# Designing a minibinder for a YokE-like PH domain protein

The target is a YokE-like PH domain-containing protein from Bacillaceae, and the sequence shown may be just one domain of it.

Target sequence: MNEHFIAVKPFEHQIECFCPDGDHSDEIMIKYGDIIEVSKERKYVIDHGWYGLVIINNYYSFYMSLDSLNQYFKKGTILSRLDIELKVNYLNFRIDQSLDEGDEVSFNYHTKFLKRLTDLKVELDNYIHYIEENQLI

Starting binder, a three-helix design of 94 residues: HLSEPEQIRILREASATSAELAKELIKLIQENFDKIPEKDVPEAKEILARLQEGLGKLQAVLGNEGASLKATRKALRFGNKAIARYYEVFVMRR

Co-folded model of the target and the binder:
Amino acid sequence: MNEHFIAVKPFEHQIECFCPDGDHSDEIMIKYGDIIEVSKERKYVIDHGWYGLVIINNYYSFYMSLDSLNQYFKKGTILSRLDIELKVNYLNFRIDQSLDEGDEVSFNYHTKFLKRLTDLKVELDNYIHYIEENQLI
Amino acid sequence: HLSEPEQIRILREASATSAELAKELIKLIQENFDKIPEKDVPEAKEILARLQEGLGKLQAVLGNEGASLKATRKALRFGNKAIARYYEVFVMRR
Repeated sequence: MNEHFIAVKPFEHQIECFCPDGDHSDEIMIKYGDIIEVSKERKYVIDHGWYGLVIINNYYSFYMSLDSLNQYFKKGTILSRLDIELKVNYLNFRIDQSLDEGDEVSFNYHTKFLKRLTDLKVELDNYIHYIEENQLI
Repeated sequence: HLSEPEQIRILREASATSAELAKELIKLIQENFDKIPEKDVPEAKEILARLQEGLGKLQAVLGNEGASLKATRKALRFGNKAIARYYEVFVMRR
């Protein structure tokens, strides 16, 4: 099964062109809530390294360097399914802690982020379920 | 105004979710243990132990249909604290 990520911060990504004219570089805006599916297809590009085929929202696909994917992941710009589950659990933990301490500021802060992240988790879970139901053999 | 049986049902569902998450994290630590820098191994071992203990507590409550609201909540808090510690060390420090 392909790996799935969801963008939690908007970013622009330059799609590299390796064509003969060499100056056709497109930019794509990845928005909050966009789902990034990383296929198992890999391509080695001389002097640039390994690239993976990524599919955005089951619609637009392009090759992205594995270095770029790793940078977005390390920065926390994109989250995996597991990262989302862990963060939801963490926010619930912090909310429980704020209730025990009577910390209204912390409660309001973490509750707000929990709502937004829970919406993203549902979206990602539905997408994965849809893909598995409609692309299974 | 949720009844106590409804509160127990909700907490048991949450406990099942946390138990599955703890299992996944235990597997990840064990499968990738050789990739953990030597300076971080003691902390990783502590987190692994807390996850294993938390999973045990969650499974004990889930296997006891007569578990009280208090016992179920206590197990869930312990498990979720262990999972939150994993997040702080392995995800937030990433």

The site is helical and centres on target residues R81 to D100, where L82, L86, Y90 and F93 lie among polar and charged side chains. All structures and shifts in binding come from computation, and no experiment has checked them.

Each variant is built on the current lead, initially the starting binder, and ranked against it by predicted binding. Residues belong to the binder unless labelled as the target's.

## Helices 1 and 3 along the site

Problem: What does L21V/M92L, spanning helices 1 and 3, do?

Solution: The variant ranks far lower. L21 rests on target L86, whereas the shorter valine meets target E85 instead, and E24 loses its salt bridge to target R81. Position 92 still touches target Y90, so lost hydrophobic packing at 21 is the likelier cause.

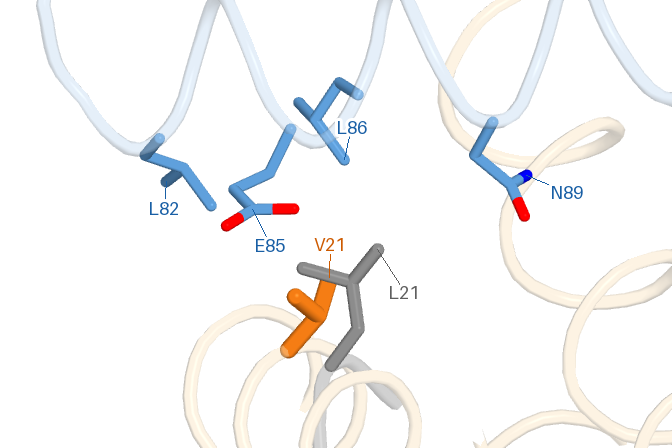
L21V beside target L82, E85, L86 and N89, with the old side chain gray, the new one orange and target residues blue. Here and below, any dashes link polar atoms that lie close in one sampled model; the discussion ignores those that don't recur across predictions.

Problem: How does T17F/R77K/N80Q compare?

Solution: It ranks about level. F17 gains contact with target E85, and lysine preserves arginine's salt bridge to target D100. Where N80 only grazes target N89, Q80 lies against it and makes a backbone hydrogen bond. These additions bring no net gain.

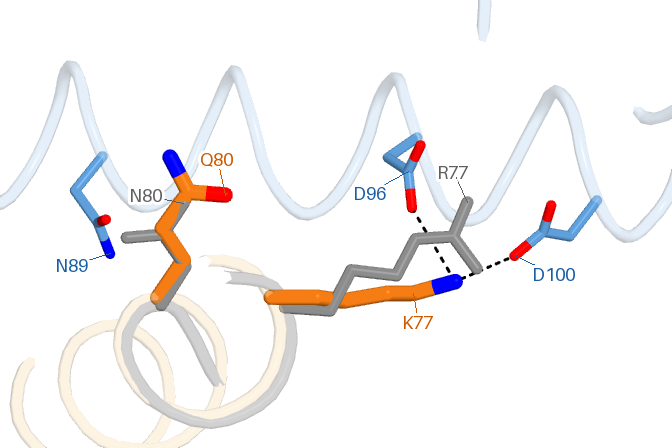
N80Q and R77K with target N89, D96 and D100.

Problem: What follows from G63D/R77N/E88V?

Solution: The rank hardly moves. Position 63 in helix 2 stays off the target, and V88 touches target Y90 as glutamate does. The salt bridges from 77 to target D100 and from E24 to target R81 both disappear, suggesting that neither is essential.

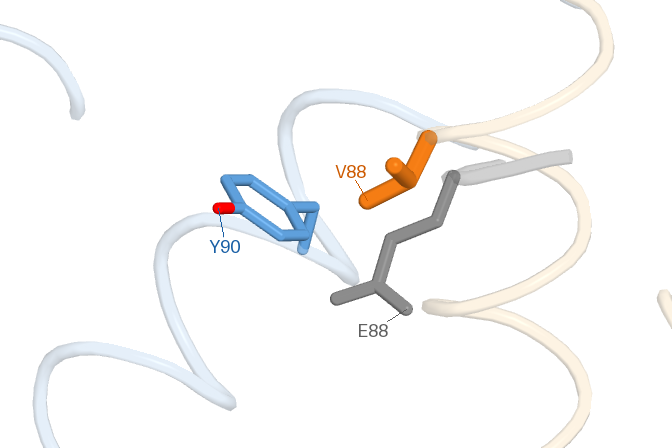
E88V next to target Y90.

Problem: Where does R77H/Y87I, both in helix 3, rank?

Solution: Far lower. Y87 spans target L86, K87 and Y90, but isoleucine misses K87, and L25 slips off target L82. H77 trades the salt bridge for contact with target F93. Since that bridge is dispensable in the previous variant, losing the broad tyrosine ring probably matters more.

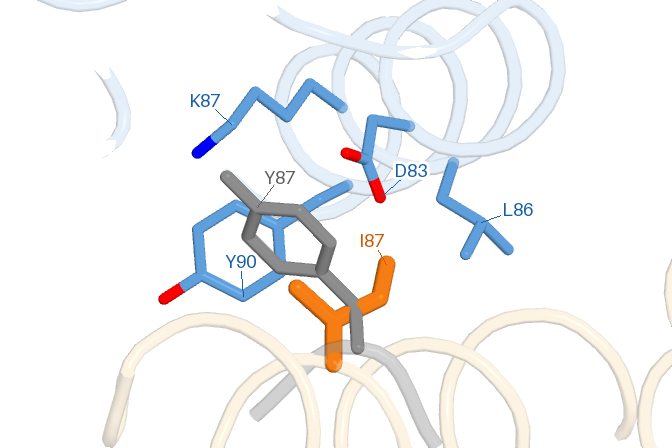
Y87I with target D83, L86, K87 and Y90.

Problem: What does G54A/E88V change?

Solution: The ranking is essentially unchanged. Position 54 in helix 2 makes no lasting contact, and V88 again sits on target Y90. Glutamate's charge appears unnecessary there.

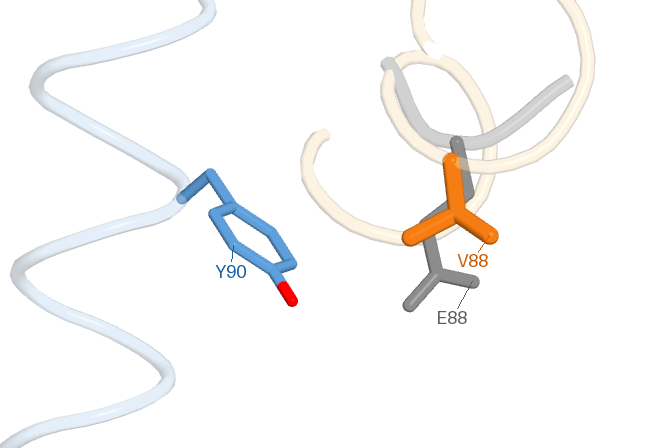
E88V beside target Y90.

## The C-terminal tail and helix 1

Problem: How does L25E/E88S/R94Y fare?

Solution: It ranks lower, and the binder adopts a different pose. L25 covers target L82 and L86, E88 touches target Y90, and R94 lies on target F73 and K74 while pairing with target D83. No replacement keeps these contacts. A charge is plausibly unwelcome between two leucines, but the effects cannot be separated.

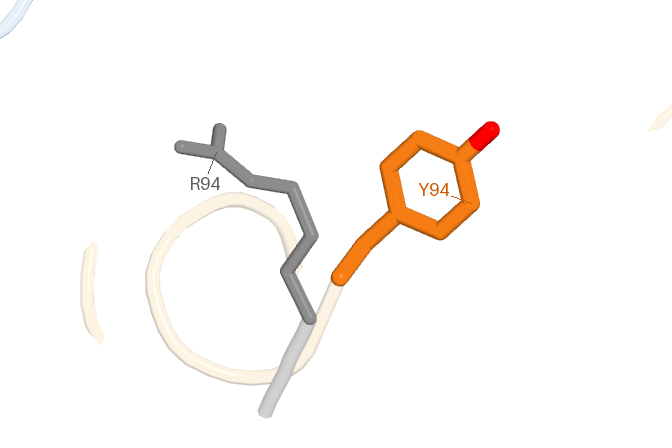
R94Y, with the old binder laid onto the new pose and no target residue near enough to draw.

Problem: And E24D/R94Q?

Solution: This pair ranks far lower. The shorter D24 no longer reaches target R81, the neutral Q94 loses all of arginine's contacts, and L25 leaves target L82. Losing two salt bridges and some packing together may explain the drop.

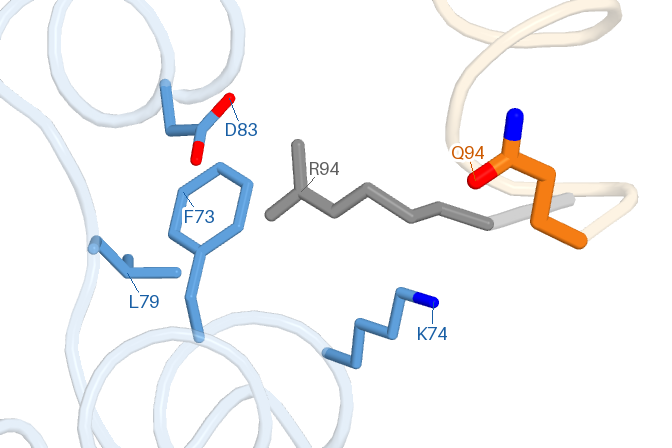
R94Q with target F73, K74, L79 and D83.

## Around target E85, N89 and F93

Problem: What happens with N80Q/K81E in helix 3?

Solution: The variant ranks higher and becomes the current lead. Q80 firms up asparagine's faint contact with target N89 and adds a backbone hydrogen bond. E81 rests on target F93, as lysine does. N80Q also appears in an earlier, level variant, so the charge reversal may contribute, though the contacts do not show how.

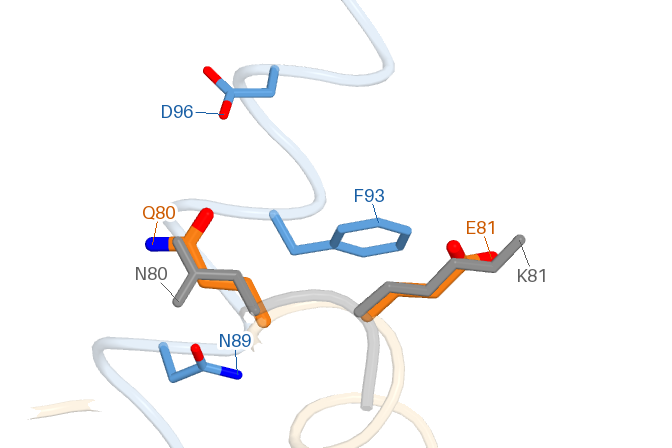
N80Q and K81E with target N89, F93 and D96.

Problem: How does T17F/A71T/M92R compare with the current lead?

Solution: It ranks lower, despite closer packing of F17 on target E85 and a new salt bridge from R73 to target D96. Position 71 stays clear of the target. R92 replaces methionine's packing on target Y90 with a hydrogen bond but approaches the target's own R94, so repulsion is a possible cause.

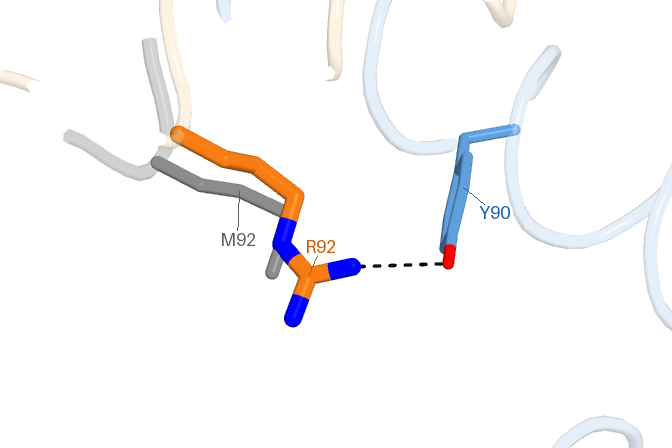
M92R near target Y90.

Problem: What is the effect of L21R/E81D/I83L?

Solution: The rank falls. R21 forms a salt bridge with target E85 but gives up leucine's contact with target L86. D81 keeps target F93, and L83 adds target L86 to N89. An ion pair seems a poor substitute for leucine at 21.

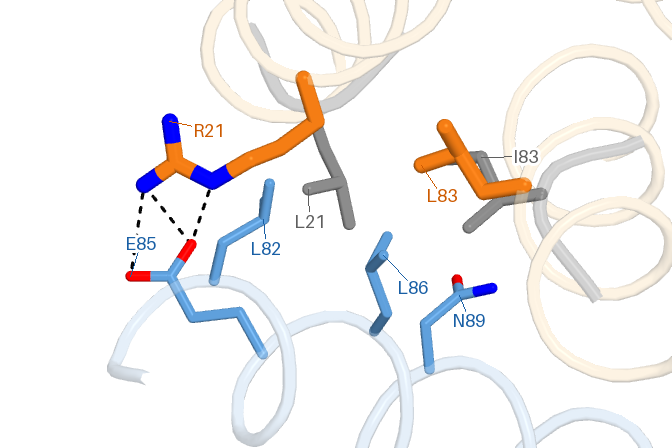
L21R and I83L with target L82, E85, L86 and N89.

Problem: Where does T17H/Q80R/E88V land?

Solution: It ranks higher and takes over as the current lead. H17 hydrogen-bonds to target E85, which threonine only brushes. R80 keeps glutamine's contacts with target N89, and its longer chain reaches target N92. V88 stays on target Y90, though A84 leaves it. No single mutation can be credited.

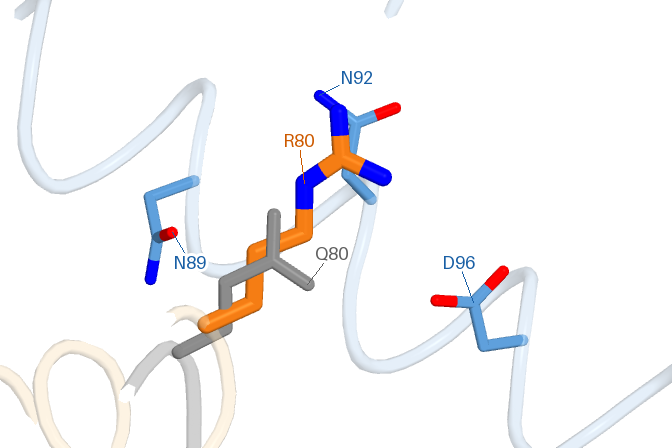
Q80R with target N89, N92 and D96.

Problem: What does S18Q/G56E/M92R do?

Solution: It ranks much the same. Q18 skims target N89, E56 makes no contact, and L21 loses target L86 without evident cost. Position 92, now otherwise free of the target, hydrogen-bonds to target Y90 as arginine, this time with no like-charge approach.

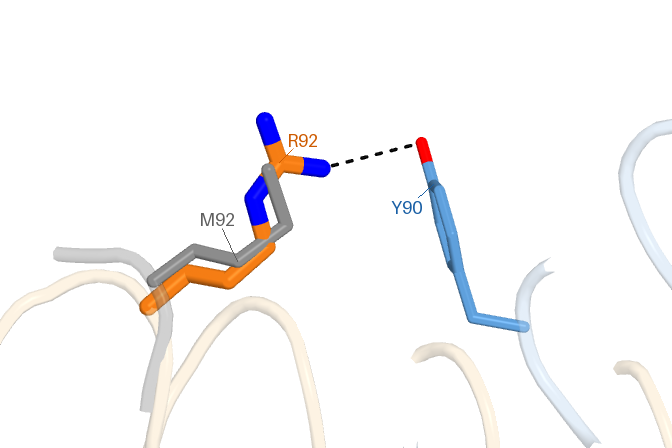
M92R beside target Y90.

Problem: How about S18Q/L76H/R80Q?

Solution: The rank holds steady. Q18 again skims target N89, and position 76 stays off the interface. Q80 keeps the backbone hydrogen bond, exchanging packing on target N89 and N92 for target F93. It also hydrogen-bonds to target D96, perhaps offsetting R77's lost contacts there.

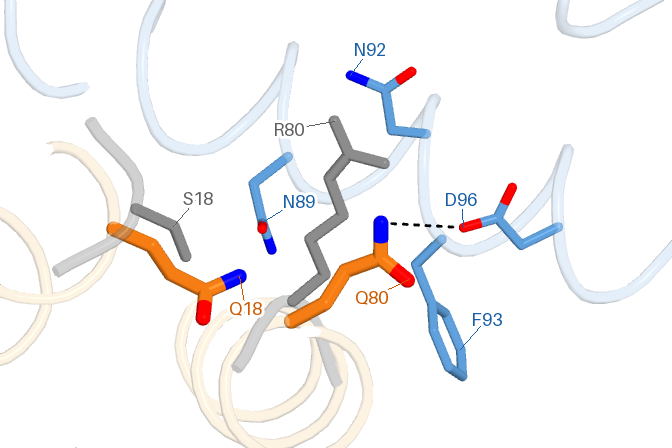
R80Q and S18Q with target N89, N92, F93 and D96.

Problem: How does R80I/E81D/A84F, all in helix 3, rank?

Solution: About equal. I80 retains arginine's contacts and adds target F93, which D81 and F84 both leave. L25 and Y86 lose target L86, while the binder's N-terminal end picks up target L99 and F107. Gains and losses may cancel.

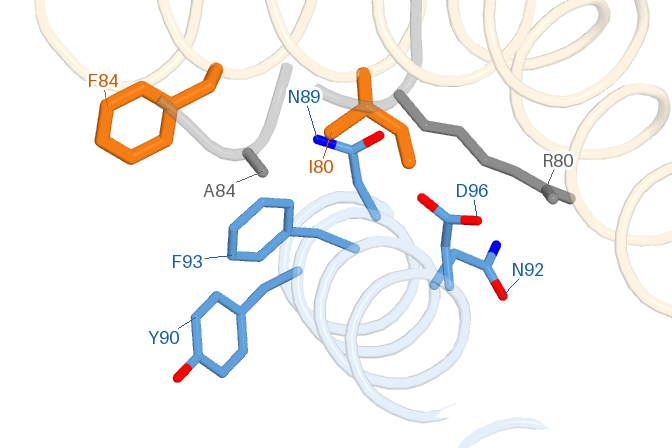
R80I and A84F with target N89, Y90, N92, F93 and D96.

## Away from the contact face

Problem: Does A14K/G79A, in helices 1 and 3, alter the ranking?

Solution: Not appreciably. Neither position holds a contact before or after, although A84 regains target Y90.

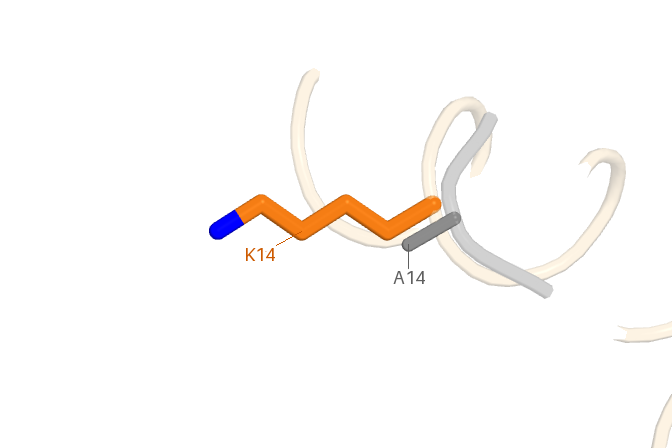
A14K, with no target residue near enough to draw.

Problem: What about H1N/V41I, at the N-terminus and in helix 2?

Solution: It ties with the current lead. Both positions remain out of contact, which probably explains their tolerance.

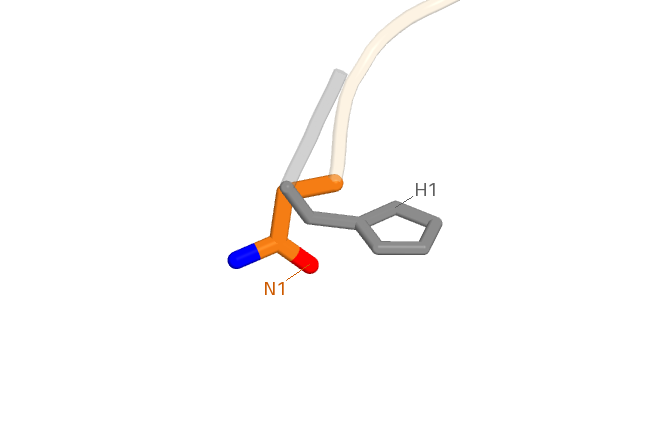
H1N, with no target residue in drawing range.

## Helix 1 opposite target R81 to L86

Problem: What results from L21N/E81M/V88F?

Solution: It ranks far lower. N21 swaps leucine's packing on target E85 and L86 for a hydrogen bond to E85. M81 keeps target F93, but F88 loses target Y90 and R77 loses target D96. All three replacements of L21 accompany a drop, implicating that leucine without isolating it.

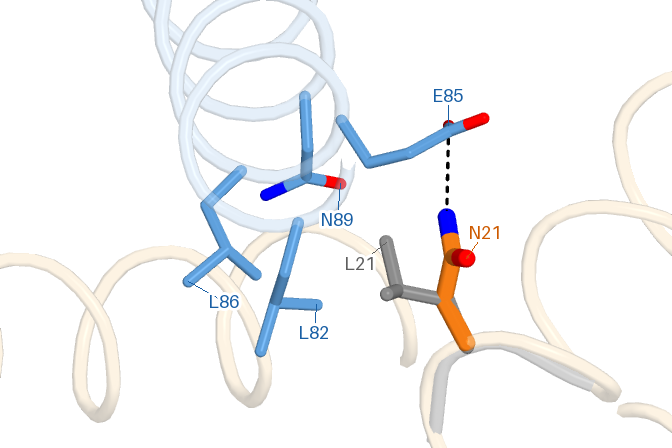
L21N with target L82, E85, L86 and N89.

Problem: Where does H17K/E24I/R80Q stand?

Solution: Roughly level. K17 turns the hydrogen bond to target E85 into a salt bridge, while I24 trades the bridge to target R81 for hydrophobic contact with target L82. Q80 holds target N89 but not N92. L21 loses target L86, and R94 engages target F73 and K74.

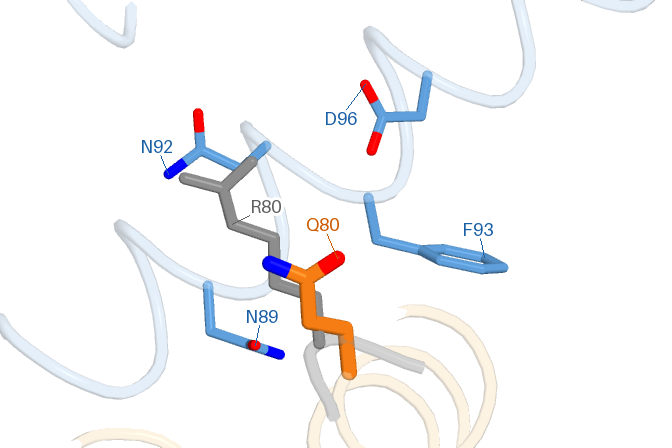
R80Q with target N89, N92, F93 and D96.

Problem: How does H17F/E24I perform?

Solution: Its rank is about the same. F17 lies against target E85 in place of the hydrogen bond, I24 again meets target L82, and R94 engages target F73 and K74. Packing apparently can stand in for these polar contacts.

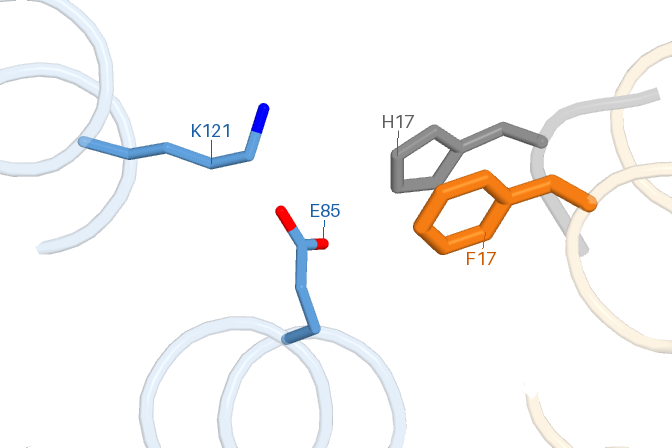
H17F with target E85 and K121.

## What the target wants

The best design overall carries T17H/N80R/K81E/E88V. It ranks higher than the start, and its interface is predicted with confidence.

Final sequence: HLSEPEQIRILREASAHSAELAKELIKLIQENFDKIPEKDVPEAKEILARLQEGLGKLQAVLGNEGASLKATRKALRFGREAIARYYVVFVMRR

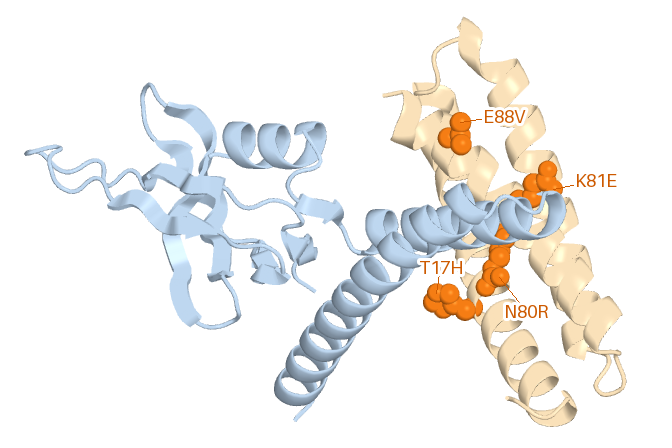
The final complex, with the target pale blue, the binder pale orange and side chains that differ from the start as orange spheres.

The predictions favor a hydrophobic centre: L21, L25 and Y86 around target L86, and the broad ring of Y87 across target L86, K87 and Y90. Valine or glutamate at 88 suits target Y90, while I83 meets target N89, and E81 and A84 meet target F93.

The rim appears more flexible. Position 80 accepts arginine, glutamine or isoleucine against target N89, and 17 accepts histidine, lysine or phenylalanine against target E85. Position 24 takes glutamate for target R81 or isoleucine for target L82. R77 pairs with target D96 and D100 but seems replaceable.

With the caveat that mutations are only tested in groups, the predictions argue against shorter or polar residues at 21, a charge at 25, removing the ring at 87, and bringing a positive charge close to target R94. They also favor keeping the binder's R94, since both variants replacing it rank lower, although it has no steady contact in the final design.